Side-chain swaps in a minibinder against SirA

The starting design was an 89-residue helical minibinder, modelled with its first and fourth helices lying against SirA, a sporulation inhibitor of replication from Bacillaceae. Structures and outcomes here were computed rather than measured, each effect on binding being a call from how a structure prediction model rated the interface.

Target sequence: MRKYDIYLIEDEFALHYFQKEHLMYRLFAEYKTSGVDRDRYVKKQIEYITKKIPILQLRWMLEKRLGKDPNWTALSDKEYKYEKENSKARLELAGDFIFMEAEGTVEAETVFFEVLRKLNPCFLAMNYADHVYGWLNPVKQRKFCIK

Starting binder sequence: SRRELRRELKKLLDIFEDVVEDEDFEEKMGELEEEARRLKEEIREAMEIIRSIGDDVEELEKAIRKGRKIVRKLIYLMSNRLSRISRRG

Predicted structure:
Amino acid sequence: MRKYDIYLIEDEFALHYFQKEHLMYRLFAEYKTSGVDRDRYVKKQIEYITKKIPILQLRWMLEKRLGKDPNWTALSDKEYKYEKENSKARLELAGDFIFMEAEGTVEAETVFFEVLRKLNPCFLAMNYADHVYGWLNPVKQRKFCIK
Amino acid sequence: SRRELRRELKKLLDIFEDVVEDEDFEEKMGELEEEARRLKEEIREAMEIIRSIGDDVEELEKAIRKGRKIVRKLIYLMSNRLSRISRRG
Repeated sequence: MRKYDIYLIEDEFALHYFQKEHLMYRLFAEYKTSGVDRDRYVKKQIEYITKKIPILQLRWMLEKRLGKDPNWTALSDKEYKYEKENSKARLELAGDFIFMEAEGTVEAETVFFEVLRKLNPCFLAMNYADHVYGWLNPVKQRKFCIK
Repeated sequence: SRRELRRELKKLLDIFEDVVEDEDFEEKMGELEEEARRLKEEIREAMEIIRSIGDDVEELEKAIRKGRKIVRKLIYLMSNRLSRISRRG
């Protein structure tokens, strides 16, 4: 089971941390594992550098790109599945970030990543269990920075 | 808009107040204690500016840019304080 937390990063911070994403990952990993209330500024910092997920736009793009795909199911307005023989993914929209679970081959989660990278170059995906992280669209994100 | 700019400054001030009020902030940074002390002073200066700032859009935008630069420095400190602890022997 692979689990991803996916955040939309504010443009200025995504620009600044291009090729320095390990610094962002460490901040988010600290927040994920910490239950210490005295470090409220970590939570406020994360809230400051992230954007709300554009849920209506994302739902429109999911329906547009996957609505006729028999492997895709909308379980609710905030929960979606993509299932093939040896690959499953479930996407959950939480407003502040996107949660995704995946099993088997990477085909199913890649379908969702393709939609997200088309929507915005500043999505940062993080798998804390495996210590894997990165921008969903590093090429487009880089061009955004050069601007 | 002026309203959005003031809302942004309020968010920055909330973060900065929590950092300044944390008496253990510098100690928590370990090897980066001196950098943390300097950043805390930079934060106090920024807070003075934000608290006394008027409604001039250009001044508000300038204060926001200064505040965002400080947030980037905070991320650097917070992210790197654990580097010596994360090494396994």

On binder helix 1, Glu8, Lys11, Leu12 and Ile15 gathered around the target's Tyr48, while Asp18 paired with the target's Arg40 and Lys44. The binder's Val19 and Asp22 lay against target Tyr41. Helix 4 ran from Arg68 and Arg72, both paired with target Glu12, through a nonpolar stretch of Val71, Leu74, Ile75 and Met78, to polar contacts with target Arg26 and Glu30. All swaps below were in the binder.

The first candidate combined V71L, N80T and R81H, and predicted binding was essentially unchanged. Leu71 kept the valine's contacts with target Phe13 and Tyr48 and also reached Gln45. Thr80 gave up a hydrogen bond to target Arg26, and His81 lost the salt bridge to target Glu30. Either those polar links mattered little or new packing offset their loss. The starting design stayed in place.

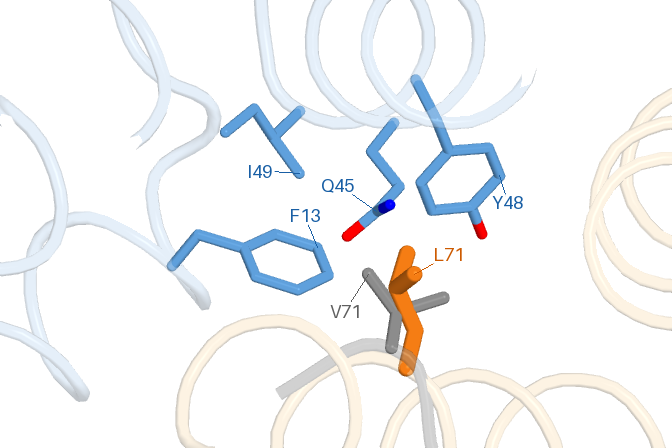
V71L beside target Phe13, Gln45, Tyr48 and Ile49, with the old side chain in gray, the new one in orange and target residues in blue. Throughout, dashed lines are the polar contacts of just the one model drawn; only those that persist from model to model count as bonds in the text.

K11R was predicted to be harmless, though no help. Like the lysine, the arginine rested on target Tyr48, and it added a hydrogen bond to the backbone of target Glu47. That bond may have been worth little more than the bonds to water it replaced, and the swap was not kept.

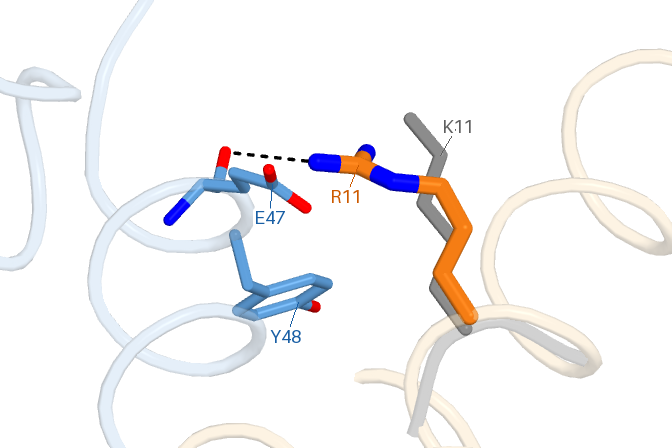
K11R with target Glu47 and Tyr48.

R72K together with S83E ranked higher. Lys72 preserved the salt bridge to target Glu12 and the packing on Phe13 and His16, and it also lay against Glu12, but the arginine's backbone hydrogen bond with target Tyr17 disappeared. Position 83 had no stable contact before or after, while binder Asp14 came to touch target Lys44. These small shifts did not single out either swap. Both were carried forward in the best design so far.

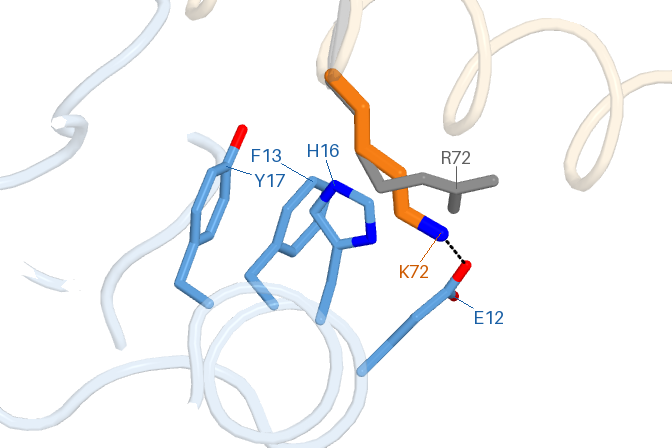
R72K among target Glu12, Phe13, His16 and Tyr17.

The combination of I15N, D18N and F25L brought a large predicted loss, and the model could no longer place the binder with confidence. In the best design so far, Ile15 had fitted against target Lys44, Gln45 and Tyr48, Asp18 had paired with Lys44, and Phe25 had touched target Tyr41. Making a packing residue polar while removing a complementary charge plausibly undermined helix 1, although the share of each swap was unknown.

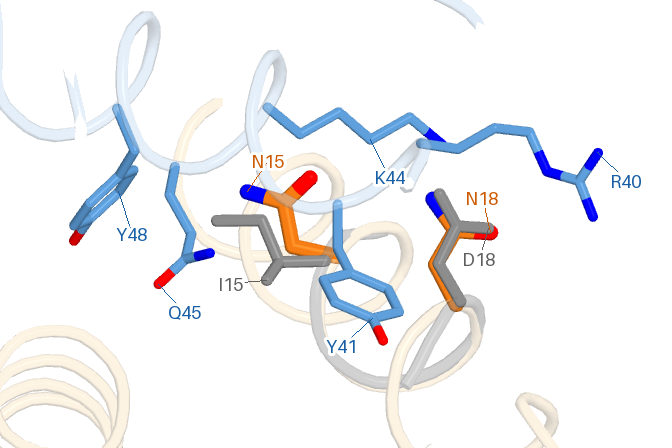
I15N and D18N laid onto the earlier design's pose, near target Arg40, Tyr41, Lys44, Gln45 and Tyr48.

E8N, tried alone, was predicted to be helpful and joined the best design so far. Asparagine packed on target Tyr48 and hydrogen-bonded to it just as glutamate had, so the contacts did not explain the gain. A shorter, neutral side chain may have made the same bond with less cost in lost flexibility and hydration.

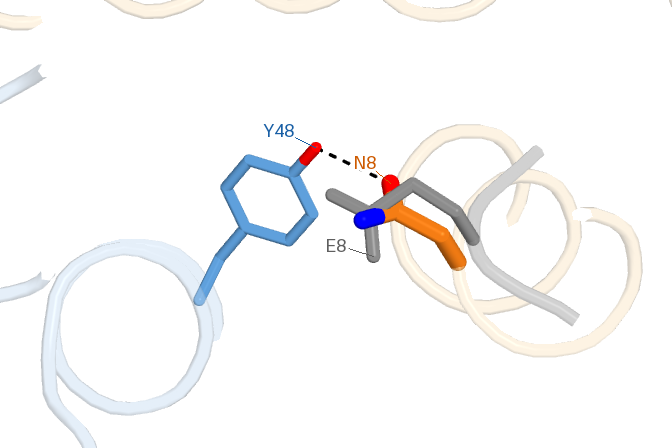
E8N next to target Tyr48.

With F25R and L82A, the candidate was less likely to bind, by the model. Arg25 stayed against target Tyr41 and added a hydrogen bond to it, but binder Val19 lost contact with that ring. Ala82 only grazed target Glu30, where the leucine had rested on target Arg26. The new bond apparently failed to compensate for thinner nonpolar packing, and the pair was dropped.

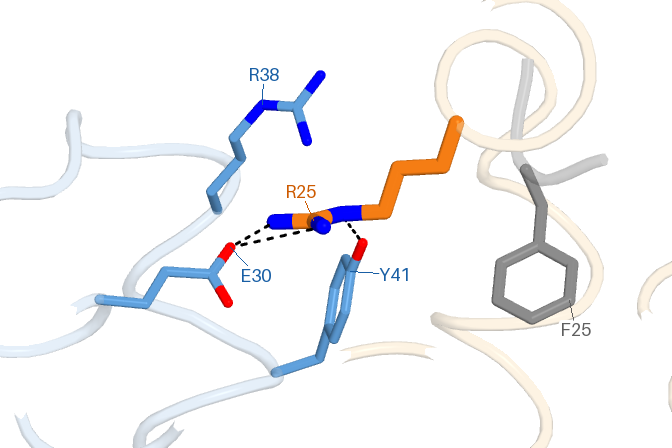
F25R near target Glu30, Arg38 and Tyr41, with the old binder laid onto the new pose.

Pairing I15A with I75F reduced predicted binding. Ala15 still touched target Lys44 but fell short of Gln45 and Tyr48. Phe75 kept the isoleucine's contacts with target Tyr17, Leu27 and Ile49 and extended to Gln45 and Ile46, while binder Ser79 slipped off target Arg26. A gap under helix 1, crowding under helix 4, or both could have been responsible. Neither swap was kept.

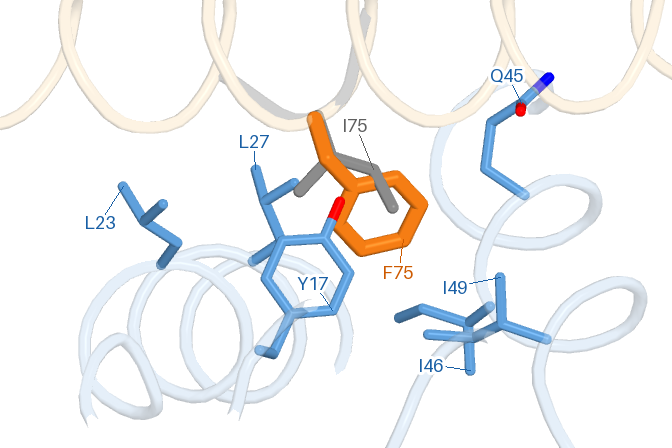
I75F surrounded by target Tyr17, Leu23, Leu27, Gln45, Ile46 and Ile49.

A candidate carrying R68P and V71N ranked far lower, with no reliable placement on the target. Arg68 had formed a salt bridge to target Glu12 and a hydrogen bond to Tyr48, and both it and Val71 had packed on target Phe13 and Tyr48. Proline could supply neither polar link and tends to disrupt helices, while asparagine would put a polar group against aromatic rings. Either could have caused the loss.

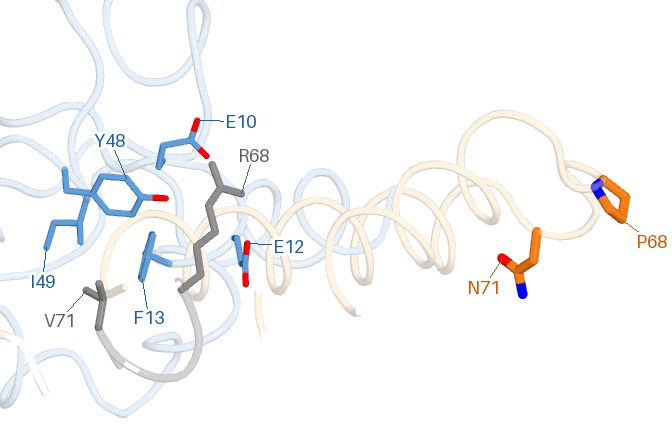
R68P and V71N laid onto the earlier design's pose, near target Glu10, Glu12, Phe13, Tyr48 and Ile49.

L74P was predicted to be very harmful, again leaving the binding pose uncertain. Leu74 had rested only on target Gln45, but it sat midway along the contact face of helix 4. Proline lacks the backbone NH needed for helical hydrogen bonding, so the damage probably went beyond one side chain to the helix presenting its neighbours.

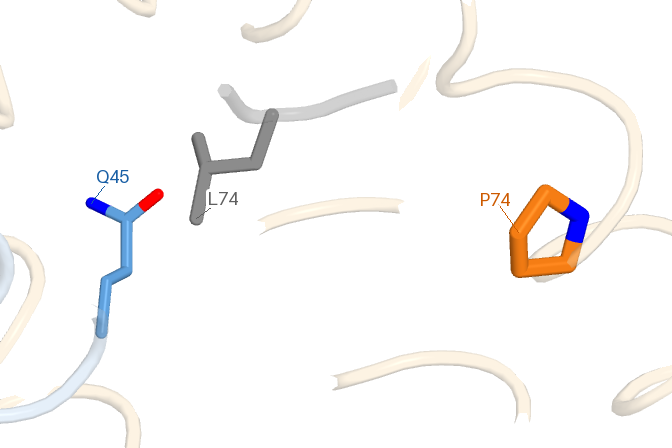
L74P laid onto the earlier design's pose, beside target Gln45.

Predicted binding held steady with D22N. In the loop after helix 1, Asp22 had hydrogen-bonded to target Tyr41 while sitting close to the like charge of target Asp39. Asn22 still packed on Tyr41 but turned its hydrogen bond to Asp39. Relieving the repulsion may have been balanced by losing the bond to tyrosine, and the aspartate remained.

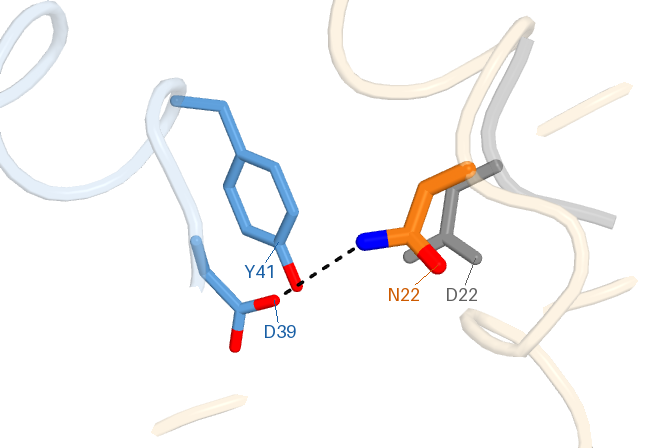
D22N with target Asp39 and Tyr41.

L12K with I15S produced a large predicted loss, and the model found no convincing arrangement for the complex. The binder's Leu12 and Ile15 had both covered target Tyr48, with Ile15 also meeting Lys44 and Gln45. A charged lysine and a small polar serine would strip away much of that hydrophobic cover. This agreed with the earlier losses in candidates that changed Ile15, though none changed it alone.

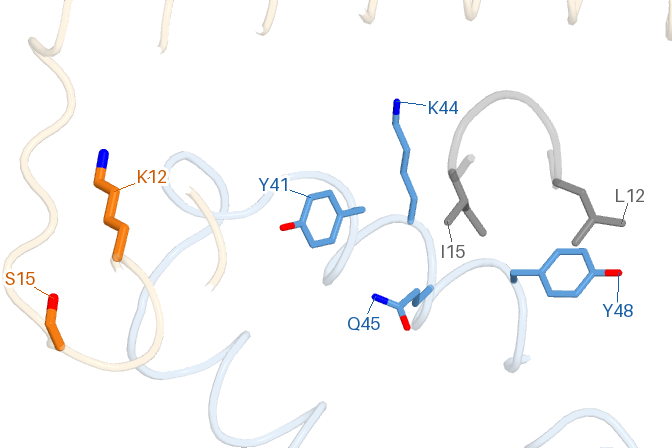
I15S and L12K laid onto the earlier design's pose, near target Tyr41, Lys44, Gln45 and Tyr48.

D24N, R38E and M78Q together improved predicted binding and became part of the best design so far. Met78 had leaned on target Tyr41, whereas Gln78 packed on target Leu27 and hydrogen-bonded to Gln45. Binder Ile75 also reached target Leu23, and binder Leu82 left target Arg26. Glutamine seemed to suit a spot offering both a nonpolar surface and a polar partner. Binder positions 24 and 38 made no lasting target contact, but their changes in charge may also have contributed.

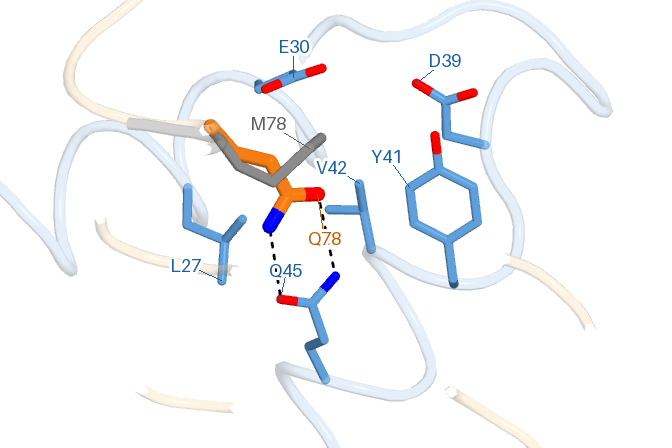
M78Q among target Leu27, Glu30, Asp39, Tyr41, Val42 and Gln45.

The swaps L12W, D18L and K72H made binding much less likely, by the model. Trp12 stayed on target Tyr48 and hydrogen-bonded to it, but binder Asn8 lost its hold on that residue. Leu18 lay against target Arg40 and Lys44 without the aspartate's salt bridges. His72 gained a hydrogen bond to target Tyr17 but gave up the salt bridge to target Glu12. Lost charge pairing on both helices was a plausible cause, as was the bulk of tryptophan.

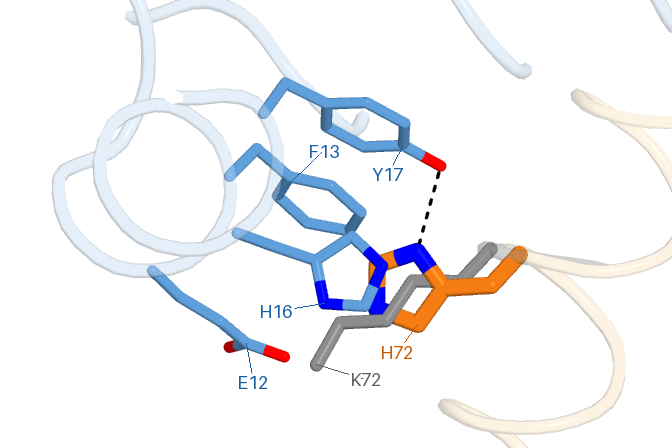
K72H with target Glu12, Phe13, His16 and Tyr17.

Q78Y on its own ranked lower. Tyrosine kept the contact with target Leu27, added packing on Glu30 and Val42, and hydrogen-bonded to Glu30 and Asp39. However, the glutamine's bond to target Gln45 was gone, as was the bond from binder Asp22 to target Tyr41. The larger ring seemed to win new contacts at the expense of better-placed ones, so Gln78 stayed.

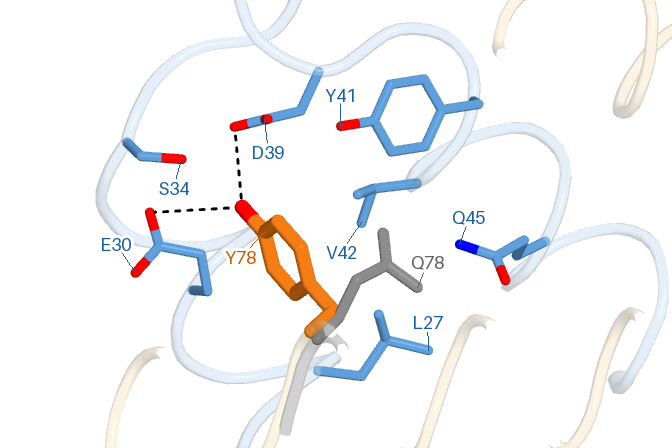
Q78Y near target Leu27, Glu30, Ser34, Asp39, Tyr41, Val42 and Gln45.

For L12V, D18E and E83N, predicted binding was sharply reduced. Val12 still touched target Tyr48, Glu18 kept the salt bridges to target Arg40 and Lys44, and Asn83 gained a hydrogen bond to target Arg26. The only loss was the bond from binder Asp22 to target Tyr41, so the contacts poorly explained so large a drop. The longer acid may have shifted helix 1, or valine, which favors helices less than leucine, may have weakened it.

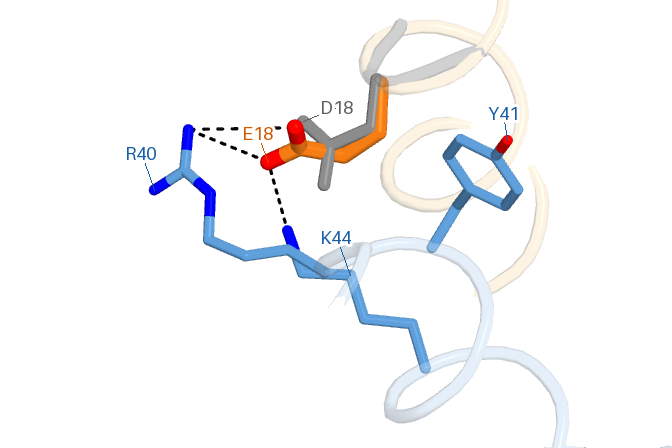
D18E with target Arg40, Tyr41 and Lys44.

K11L made no real difference to predicted binding and was not adopted. Leucine lay on target Tyr48 as the lysine had. Together with the arginine result, this suggested that the position needed no positive charge and supplied mainly a hydrocarbon surface beside the ring.

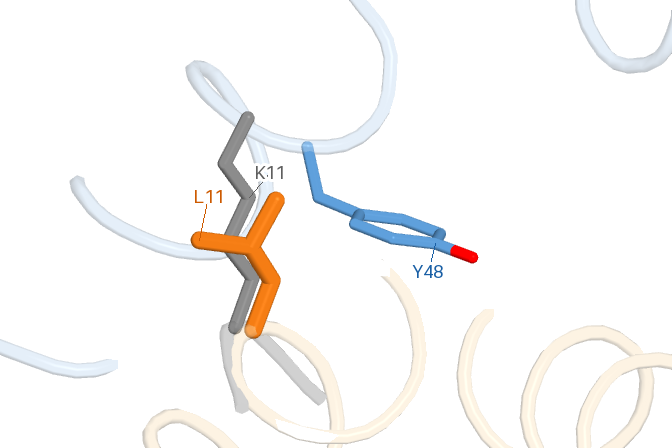
K11L beside target Tyr48.

Combining K72L and L74Y was predicted to be strongly harmful. Leu72 packed on target Phe13, His16 and Tyr17 but could not pair with target Glu12. Tyr74 met target Gln45 as the leucine had, while binder Ile15 lost Gln45 and binder Val19 lost target Tyr41. A new salt bridge from binder Asp14 to target Lys44 did not rescue the candidate. The missing charge at position 72 echoed the histidine variant, though the bulkier Tyr74 may also have displaced helix 1.

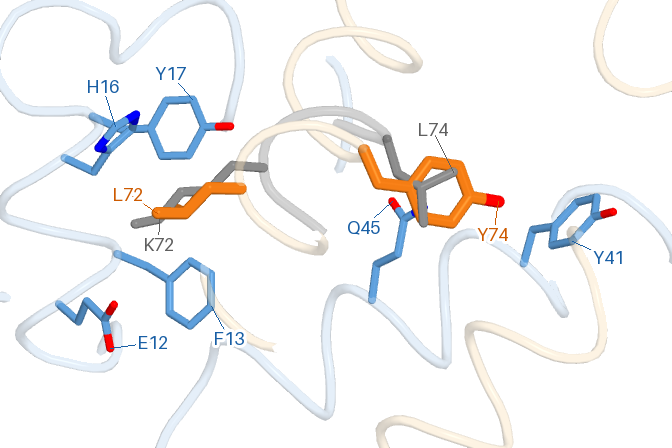
K72L and L74Y with target Glu12, Phe13, His16, Tyr17, Tyr41 and Gln45.

K11F ranked level with the best design so far. The ring spread from target Tyr48 onto Lys44 and Glu47, and binder Asp14 paired with Lys44, while binder Ile75 lost touch with target Leu23. The added contacts brought no net benefit, as might be expected at a tolerant edge of the interface, and Lys11 was retained.

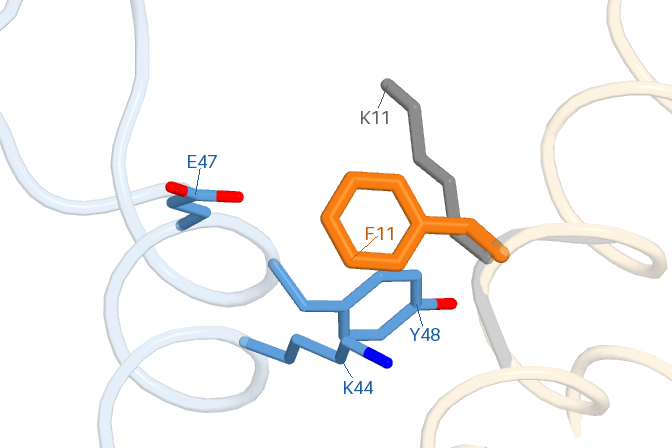
K11F against target Lys44, Glu47 and Tyr48.

The best design overall carried E8N, D24N, R38E, R72K, M78Q and S83E. It ranked far higher than the starting design, and its interface was predicted with confidence.

Final binder sequence: SRRELRRNLKKLLDIFEDVVEDENFEEKMGELEEEARELKEEIREAMEIIRSIGDDVEELEKAIRKGRKIVKKLIYLQSNRLERISRRG

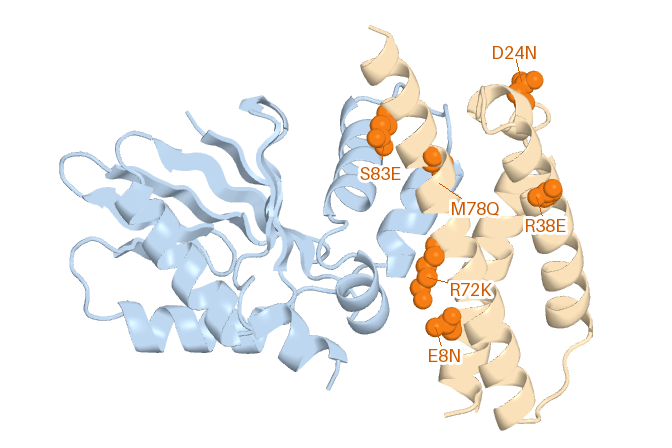
The whole final complex, with the target in pale blue, the binder in pale orange and the side chains that differ from the start as orange spheres.

The predictions favored two intact helices covering the target's aromatic residues. Around target Tyr48 and Phe13, that meant aliphatic side chains at binder Leu12, Ile15 and Val71, with a small neutral hydrogen-bonding partner at Asn8. Ile75 filled the patch formed by target Tyr17, Leu23, Leu27 and Ile49, and Leu74 rested on target Gln45. At binder position 78, glutamine reaching target Leu27 and Gln45 was preferred to tyrosine. Complementary charges flanked this packing, with binder Arg68 and Lys72 facing target Glu12, and binder Asp18 facing target Arg40 and Lys44. Binder position 11 accepted varied side chains, and position 22 took aspartate or asparagine.

The predictions argued against proline within helix 4, small or polar replacements in the hydrophobic centre, and removal of the positive charges near target Glu12. Every candidate that changed binder Leu12, Ile15 or Asp18 ranked lower, even with conservative swaps, although those positions were only tested in combinations. Larger aromatic side chains never came with a predicted gain, however many contacts they added, and the model favored modest swaps that left the existing packing and charge pairs in place.